Side chain by side chain: a minibinder for a bacterial thioesterase

The target is a bacterial thioesterase, or possibly one domain of it: MEISDYKFSLEFSVRDYECDIQGVVNNANYQHYLEHARHEYLISKGISFSRLHDEGIDLIVLKVEIDYIFPLRSMDRFIVTVDIQREGNVRLAFLQNIFRIPDIKLIARGKVTGVATKKGKPVAPGNLIELLGL

The starting design is a minibinder of 91 residues: SNNPFDKYSLKELQKIAVKLLDELLARPDLNEKARKIAKKIKKKIKKGQMLDQEDHGKFIVLLKFGFKKSLSSRTLELFAIAVVKKIKENQ

Modelled complex:
């Protein structure tokens, strides 16, 4: 388990069309917030998705676990955090939190488990480990 | 690593972190829930206690919200990472 420099965070604002008629963010959008933050994190570490695709490497999500602690509402501002850890030889887990600001209320807790595949088979994350400092 | 704060000792990082958190706590308009969180985080850092993943996230968010006008988000993230890293290494 590595404790290297892989912390990342990104600020968001809730958009009106992300909310249901009661003004509460639809639960599906929480996955979108988590995914966008992971995507930006990986890009910030120099990972090129087009290059991975050209090399025949796919990043596949195996499992998403989300604890919905407190709802986001229209006009809320929040920060999504990203931590990453290895799980065994082939899996990576993204540990993510959503905090509303300015009160730093915990909104959601996420764990997203993924794997790199090549030709449909799981592979050790290799270069990703070095780029991510794991 | 390439973290510029890795050159500081644990004691130096603790001192800086406590000072930053005390500056936040001195603000009369700090949200009351954020104030409670800042006090909890300060206590753990001062005692050299581990921050779990959630508390580490709260620490980063406190610093970014409190000091983003003065310091870059990346600088604040790297500082928080170094604090947690040095505490963990000192267990």
């Amino acid at each position: 388990m590595e404790i290297s420099d892989y912390k990342f965070s990104l600020e968001f604002s809730v958009r009106d069309y992300e909310c249901d008629i009661q003004g509460v963010v639809n639960n599906a959008n929480y996955q979108h917030y988590l995914e966008h933050a992971r995507h930006e994190y990986l890009i910030s570490k120099g990972i090129s998705f087009s290059r991975l695709h050209d090399e025949g490497i796919d990043l596949i999500v195996l499992k998403v676990e989300i604890d919905y602690i407190f709802p986001l509402r229209s006009m809320d501002r929040f920060i999504v955090t990203v931590d990453i850890q290895r799980e065994g030889n082939v899996r990576l887990a993204f540990l993510q939190n959503i905090f509303r600001i300015p009160d730093i209320k915990l909104i959601a807790r996420g764990k997203v488990t993924g794997v790199a595949t090549k030709k449909g088979k799981p592979v050790a994350p290799g270069n990703l480990i070095e780029l991510l400092g794991l | 690593s390439n973290n510029p704060f890795d050159k500081y000792s644990l004691k130096e990082l603790q001192k800086i972190a406590v000072k930053l958190l005390d500056e936040l706590l001195a603000r009369p308009d700090l949200n009351e829930k954020a104030r409670k969180i800042a006090k909890k985080i300060k206590k753990k850092i001062k005692k050299g206690q581990m921050l779990d993943q959630e508390d580490h996230g709260k620490f980063i968010v406190l610093l970014k919200f409190g000091f983003k006008k003065s310091l870059s988000s990346r600088t604040l993230e790297l500082f928080a990472i170094a604090v947690v890293k040095k505490i963990k290494e000192n267990q």

All structures and changes in binding described here come from computation, not from measurement.

The first step applies F65->R + E77->K to the starting binder. F65 rests against the target's I101 and P102, while E77 hydrogen bonds to target S9, including its backbone. The variant is far less likely to bind, by the model, which cannot place it reliably. Losing a hydrophobic contact and swapping a hydrogen bond acceptor for a donor could both hurt, but their effects cannot be separated. The start remains the working design.

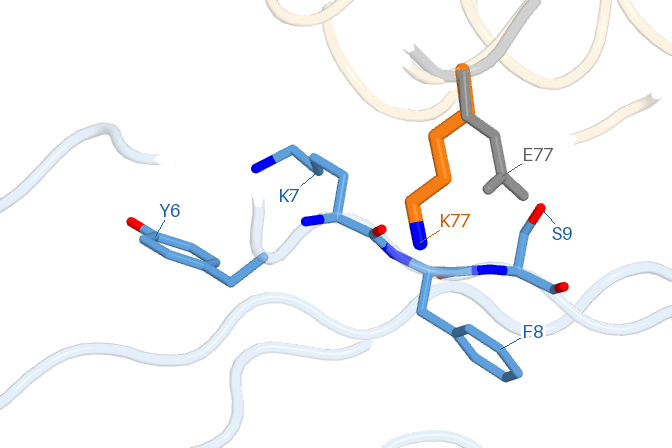
E77->K near target Y6, K7, F8 and S9, overlaid on the earlier design's pose, with the old side chain gray, the new one orange and target residues blue. These views use one predicted model apiece and draw its polar contacts as dashes; the text follows the consensus of the predictions, so the two can differ.

Next comes E54->S + L78->I. The binder's E54 forms a salt bridge with target R109, and its L78 has no consistent partner. Binding again becomes far less likely in the model, with no dependable placement. The missing salt bridge is a plausible cause, though isoleucine also suits a helix less well than leucine. Both mutations are dropped.

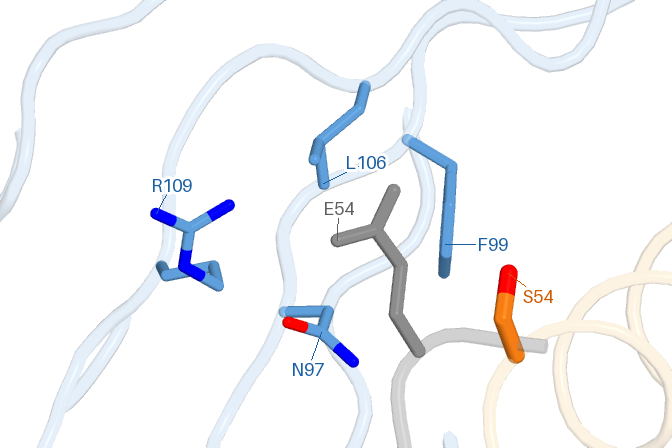
E54->S beside target N97, F99, L106 and R109.

N31->S changes a binder loop residue that touches target D103. This variant is less likely to bind, by the model, and is set aside. Serine may be too short to keep the contact, but the predicted complex is too uncertain to tell.

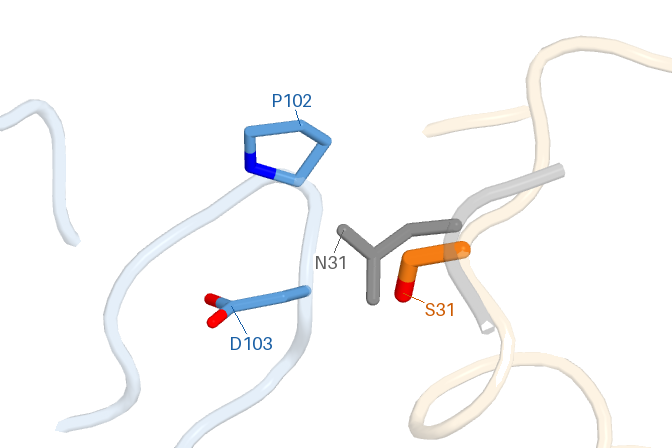
N31->S beside target P102 and D103.

N31->D + I81->N changes the same loop residue along with I81, which lies against target K7 from the binder's fourth helix. The pair is predicted to bind much more tightly and becomes the working design. D31 touches both P102 and D103 of the target, while N81 meets target Y6 and hydrogen bonds to the backbone of K7. An amide can satisfy exposed backbone as isoleucine cannot, which may help, but neither mutation can be credited alone.

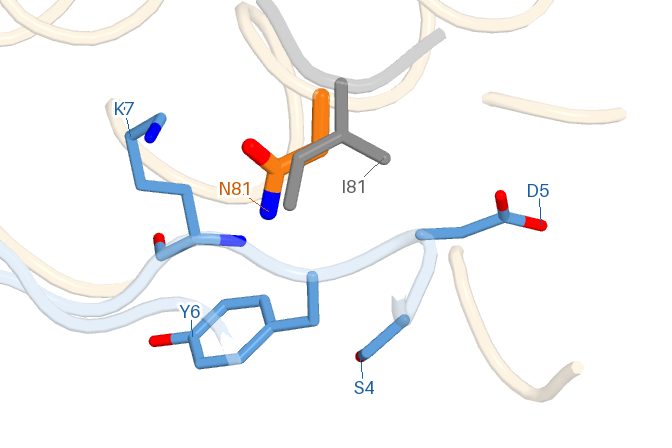
I81->N alongside target S4, D5, Y6 and K7.

E77->M replaces a fourth-helix glutamate that now hydrogen bonds to target Y6 and S9 and touches F8. The modelled interaction gets much weaker, so E77 stays. Methionine lies against target K7 and F8 but makes none of those hydrogen bonds. This stretch of strand seems to need a polar partner, and nonpolar contact is probably a poor substitute.

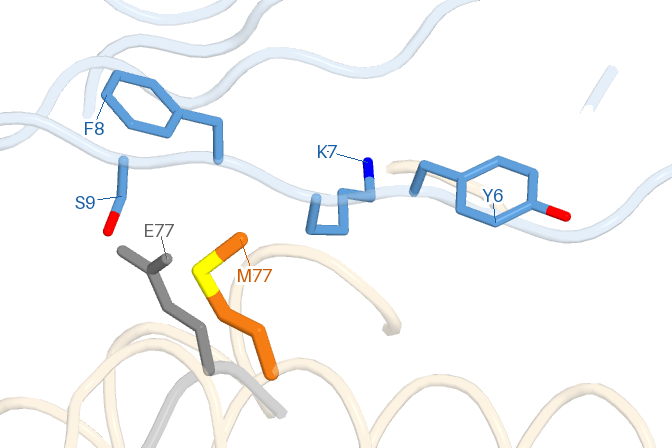
E77->M alongside target Y6, K7, F8 and S9.

In the binder's second helix, I37->K alters a residue that leans on target I104. The variant is predicted to bind much more weakly and is discarded. Lysine still reaches I104 and even adds a hydrogen bond to the backbone of target D103. The likely cost is a charge beside a hydrophobic patch, where the new bond may not repay the loss of surrounding water.

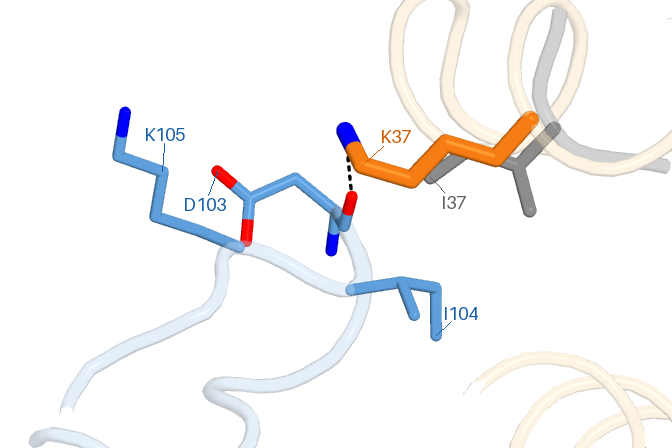
I37->K near target D103, I104 and K105.

One helical turn away, K33->N shortens a side chain that touches target D103. The modelled interaction gets stronger, and N33 joins the working design. The asparagine hydrogen bonds to the backbone of D103. Although lysine looks like a natural partner for aspartate, a short amide that engages the main chain appears to fit this loop better.

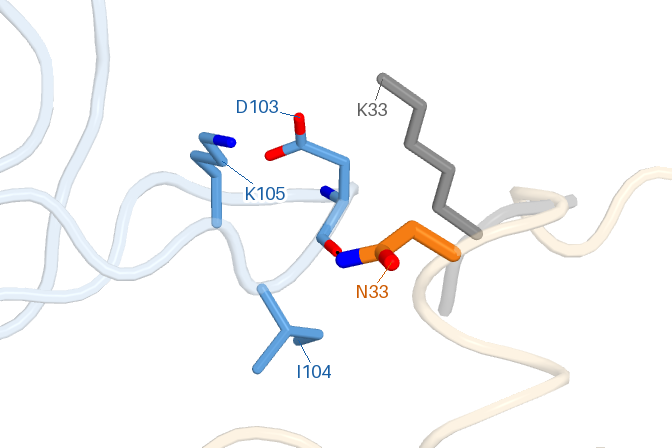
K33->N near target D103, I104 and K105.

A34->S adds a hydroxyl to the neighboring binder residue, which also contacts target D103. Predicted binding is weaker, and alanine is retained. The serine hydrogen bonds to the backbone of target P102 and touches I104, so the contacts alone do not explain the loss. The spot may be too snug for a larger, polar group.

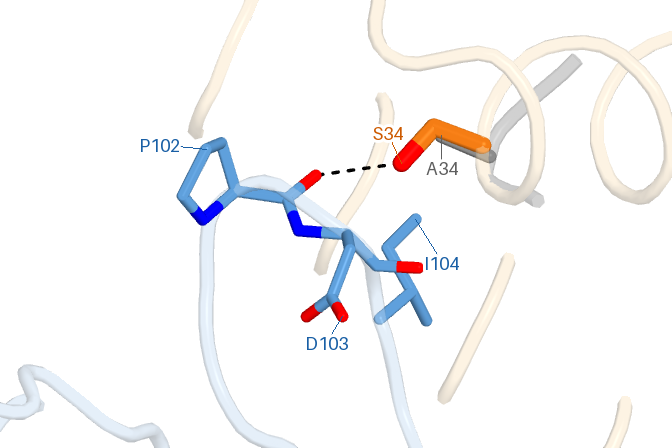
A34->S beside target P102, D103 and I104.

The next step is K68->V, in the binder's third helix. K68 forms a salt bridge with target E11 but also sits near the positive charge of target R77. Predicted binding is about the same, and the working design keeps K68. Valine makes no lasting contact, so removing an attraction and a repulsion together may roughly cancel out.

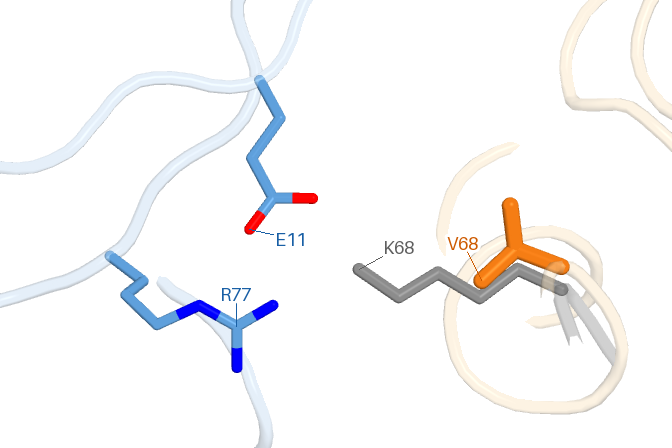
K68->V near target E11 and R77.

V61->A trims a binder side chain nestled among the target's I79, F99 and I104. The modelled interaction is essentially unchanged, and V61 stays. Alanine reaches only I104, but binder K64 now touches target I79, and binder A34 gains a main-chain hydrogen bond with target D103. These adjustments may make up for the smaller side chain.

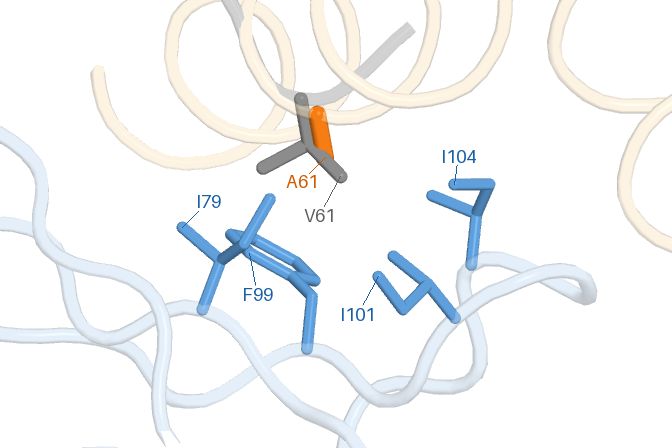
V61->A among target I79, F99, I101 and I104.

K58->Q removes the charge from a binder residue lying across target F99 and I104. The variant is predicted to bind about as tightly and is not carried forward. Glutamine keeps the F99 contact and loses I104, which suggests that a positive charge is not essential here.

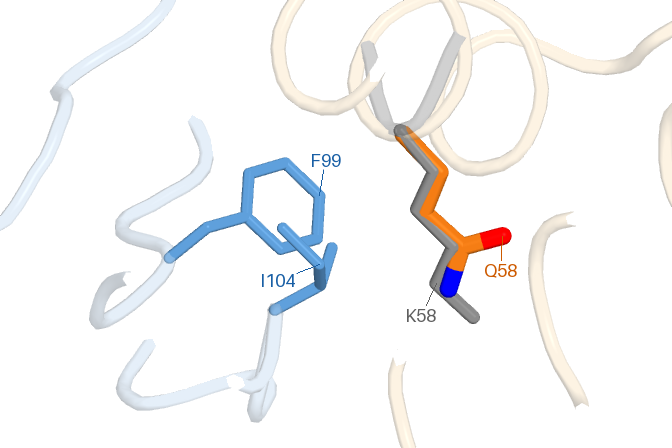
K58->Q beside target F99 and I104.

N33->L replaces the binder asparagine that hydrogen bonds to the backbone of target D103. The modelled interaction gets weaker, so N33 remains. Leucine touches target D103 and K105, but its side chain cannot hydrogen bond. Both lysine and leucine contact this loop without that bond, and both fare worse than asparagine, pointing to the bond as the useful feature.

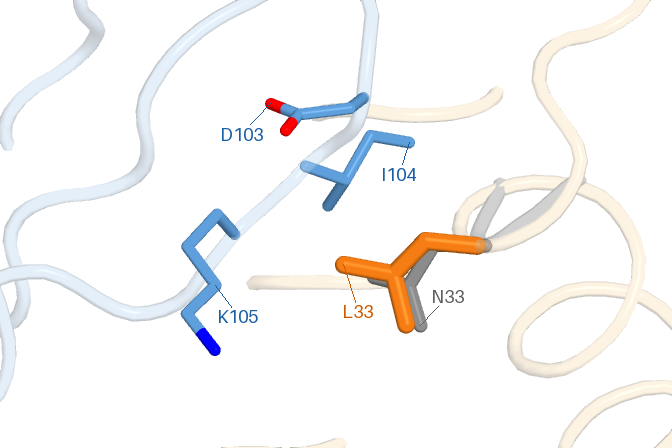
N33->L near target D103, I104 and K105.

Back in the third helix, F65->L changes a residue whose ring touches only target P102 in the working design. The variant is predicted to bind more tightly and becomes the new working design. Leucine contacts target I101, P102 and I104, probably because its smaller, branched shape settles into the loop better than a flat ring. Elsewhere, binder S1 and N2 pick up target D5 while binder N81 lets go of target K7, so the effect may not be purely local.

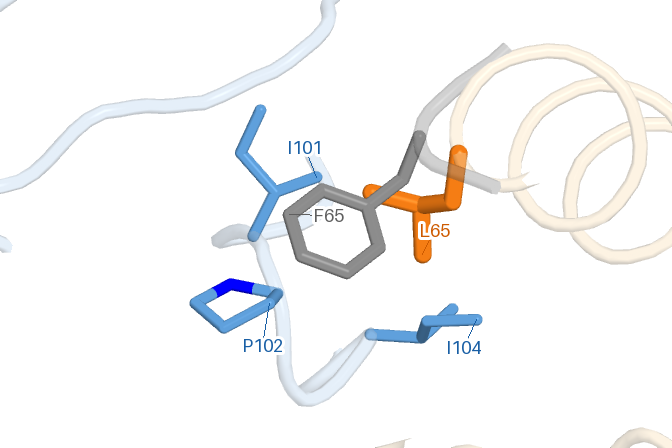
F65->L against target I101, P102 and I104.

Q53->N shortens a binder amide that touches target L95 and hydrogen bonds to N97. Predicted binding hardly moves, and Q53 is kept. Asparagine preserves the N97 bond, adds one to target D83 and bonds through its backbone to target K7. However, contact with L95 disappears, as do some of the binder's contacts with target D5, perhaps making this an even trade.

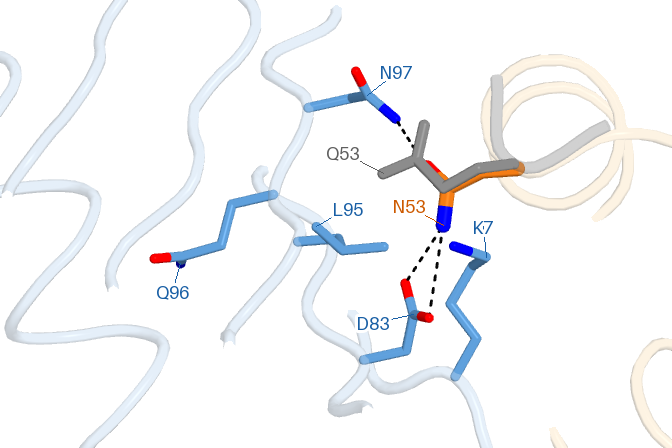
Q53->N among target K7, D83, L95 and N97.

N81->H acts on a binder residue that now sits against target D5 and Y6 and hydrogen bonds to the D5 backbone. The model finds this variant about as likely to bind, so N81 stays. Histidine still touches both residues and bonds instead to target E2 and the backbone of S4. This end of the target seems able to accommodate either polar side chain.

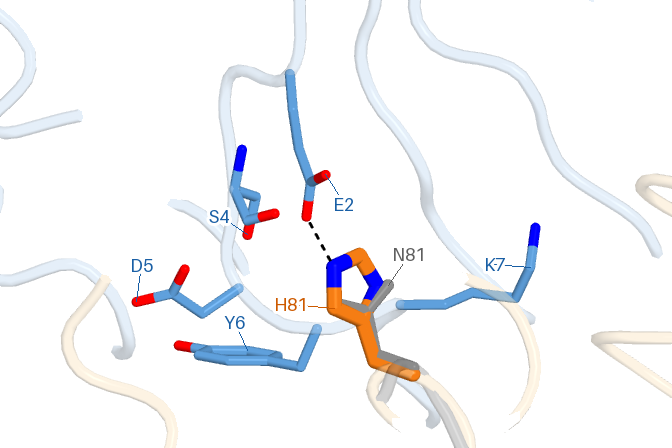
N81->H alongside target E2, S4, D5 and Y6.

A34->K + L62->Q changes two binder residues that both rest on target I104. Binding becomes far less likely, by the model, and the pair is rejected. There is no trustworthy arrangement to inspect. Lysine may crowd the space that alanine fits, and glutamine may weaken the hydrophobic contact, but either or both could be responsible.

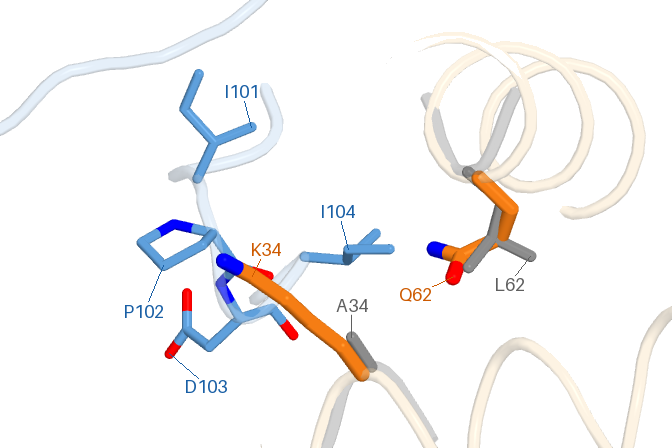
A34->K + L62->Q overlaid on the earlier design's pose, near target I101, P102, D103 and I104.

D31->H revisits the binder loop, where aspartate touches target P102 and D103. The modelled interaction holds about level, and D31 is retained. Histidine contacts only D103. Its similar showing suggests that this position depends on neither a negative charge nor the P102 contact.

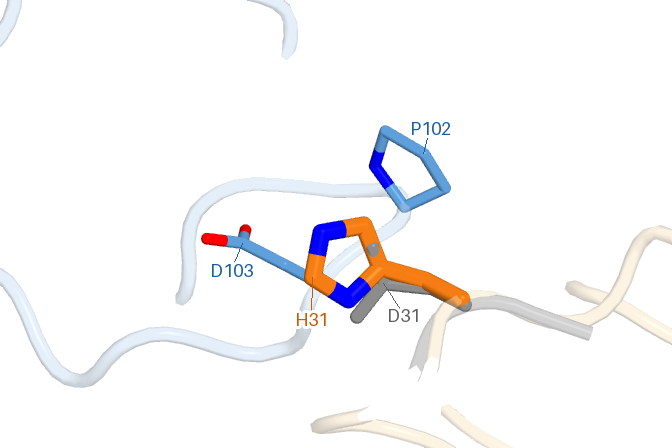
D31->H beside target P102 and D103.

In A34->D + L65->W, the binder's alanine starts out against target I104, and its leucine against target I101, P102 and I104. The model rates the variant far less likely to bind and cannot settle on how it would sit. Aspartate may be repelled by target D103, and tryptophan may be too bulky for the loop, though this step cannot distinguish the two. Neither is kept.

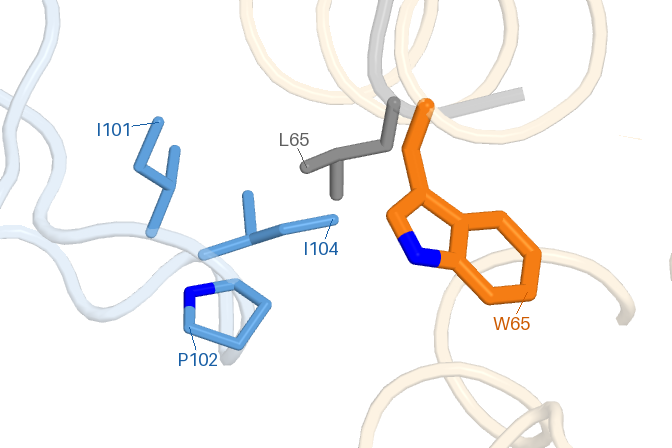
L65->W near target I101, P102 and I104.

I60->E + L65->Y changes that same leucine together with binder I60, which lies along target K7. The pair is predicted to bind much more weakly and is dropped. E60 hydrogen bonds to target S9 instead of pairing with K7. Y65 touches target I101 and P102 but misses I104, which binder A34 also loses. This fits the idea that rings suit position 65 less well than leucine, although the loss of I60's nonpolar contact could matter as much.

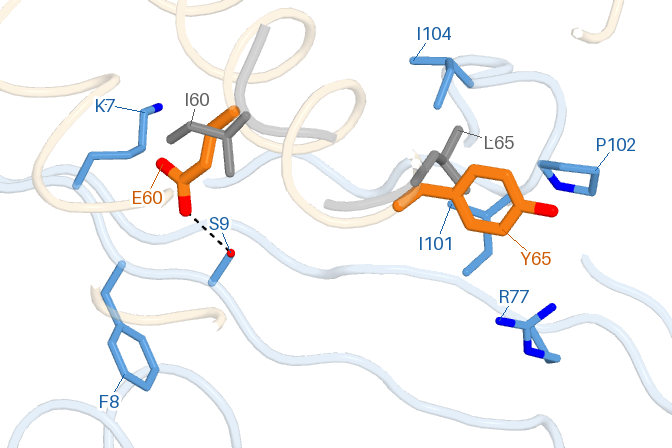
I60->E + L65->Y with target K7, S9, I101, P102 and I104.

The best design overall carries N31->D + K33->N + F65->L + I81->N. It is predicted to bind much more tightly than the start, and the model is confident in its interface.

Its sequence is: SNNPFDKYSLKELQKIAVKLLDELLARPDLDENARKIAKKIKKKIKKGQMLDQEDHGKFIVLLKLGFKKSLSSRTLELFANAVVKKIKENQ

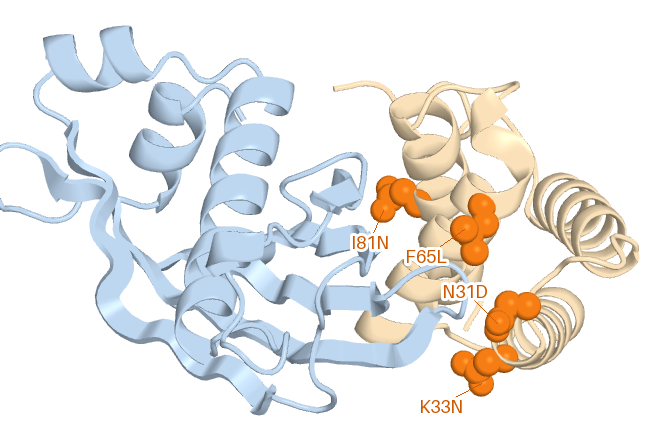
The whole final complex, with the target pale blue, the binder pale orange and the side chains that differ from the start as orange spheres.

The predictions favor a binder that surrounds the target's I104 and the adjoining loop, I101 to D103, with well-fitted aliphatic side chains. On the binder, that means a small alanine at 34, isoleucine at 37 and leucine at 65, probably supported by leucine at 62. Beside them, asparagine at 33 is favored, apparently for its hydrogen bond to the loop's backbone.

Along the target's D5 to S9, the predictions favor hydrogen bonding partners, above all glutamate at binder position 77, with asparagine or histidine doing similarly well at 81. The binder's E54, paired with target R109, and its I60, against target K7, look worth keeping, though each is changed only alongside another mutation. Binder positions 53, 58, 61 and 68 tolerate the substitutions tried, and 31 accepts histidine as readily as aspartate.

The predictions argue against lysine at binder position 37, serine at 31, larger or polar residues at 34, aromatic rings at 65, and nonpolar replacements at 33 or 77. An added hydrogen bond appears to help where the binder position is already polar, but not where it displaces a close nonpolar fit.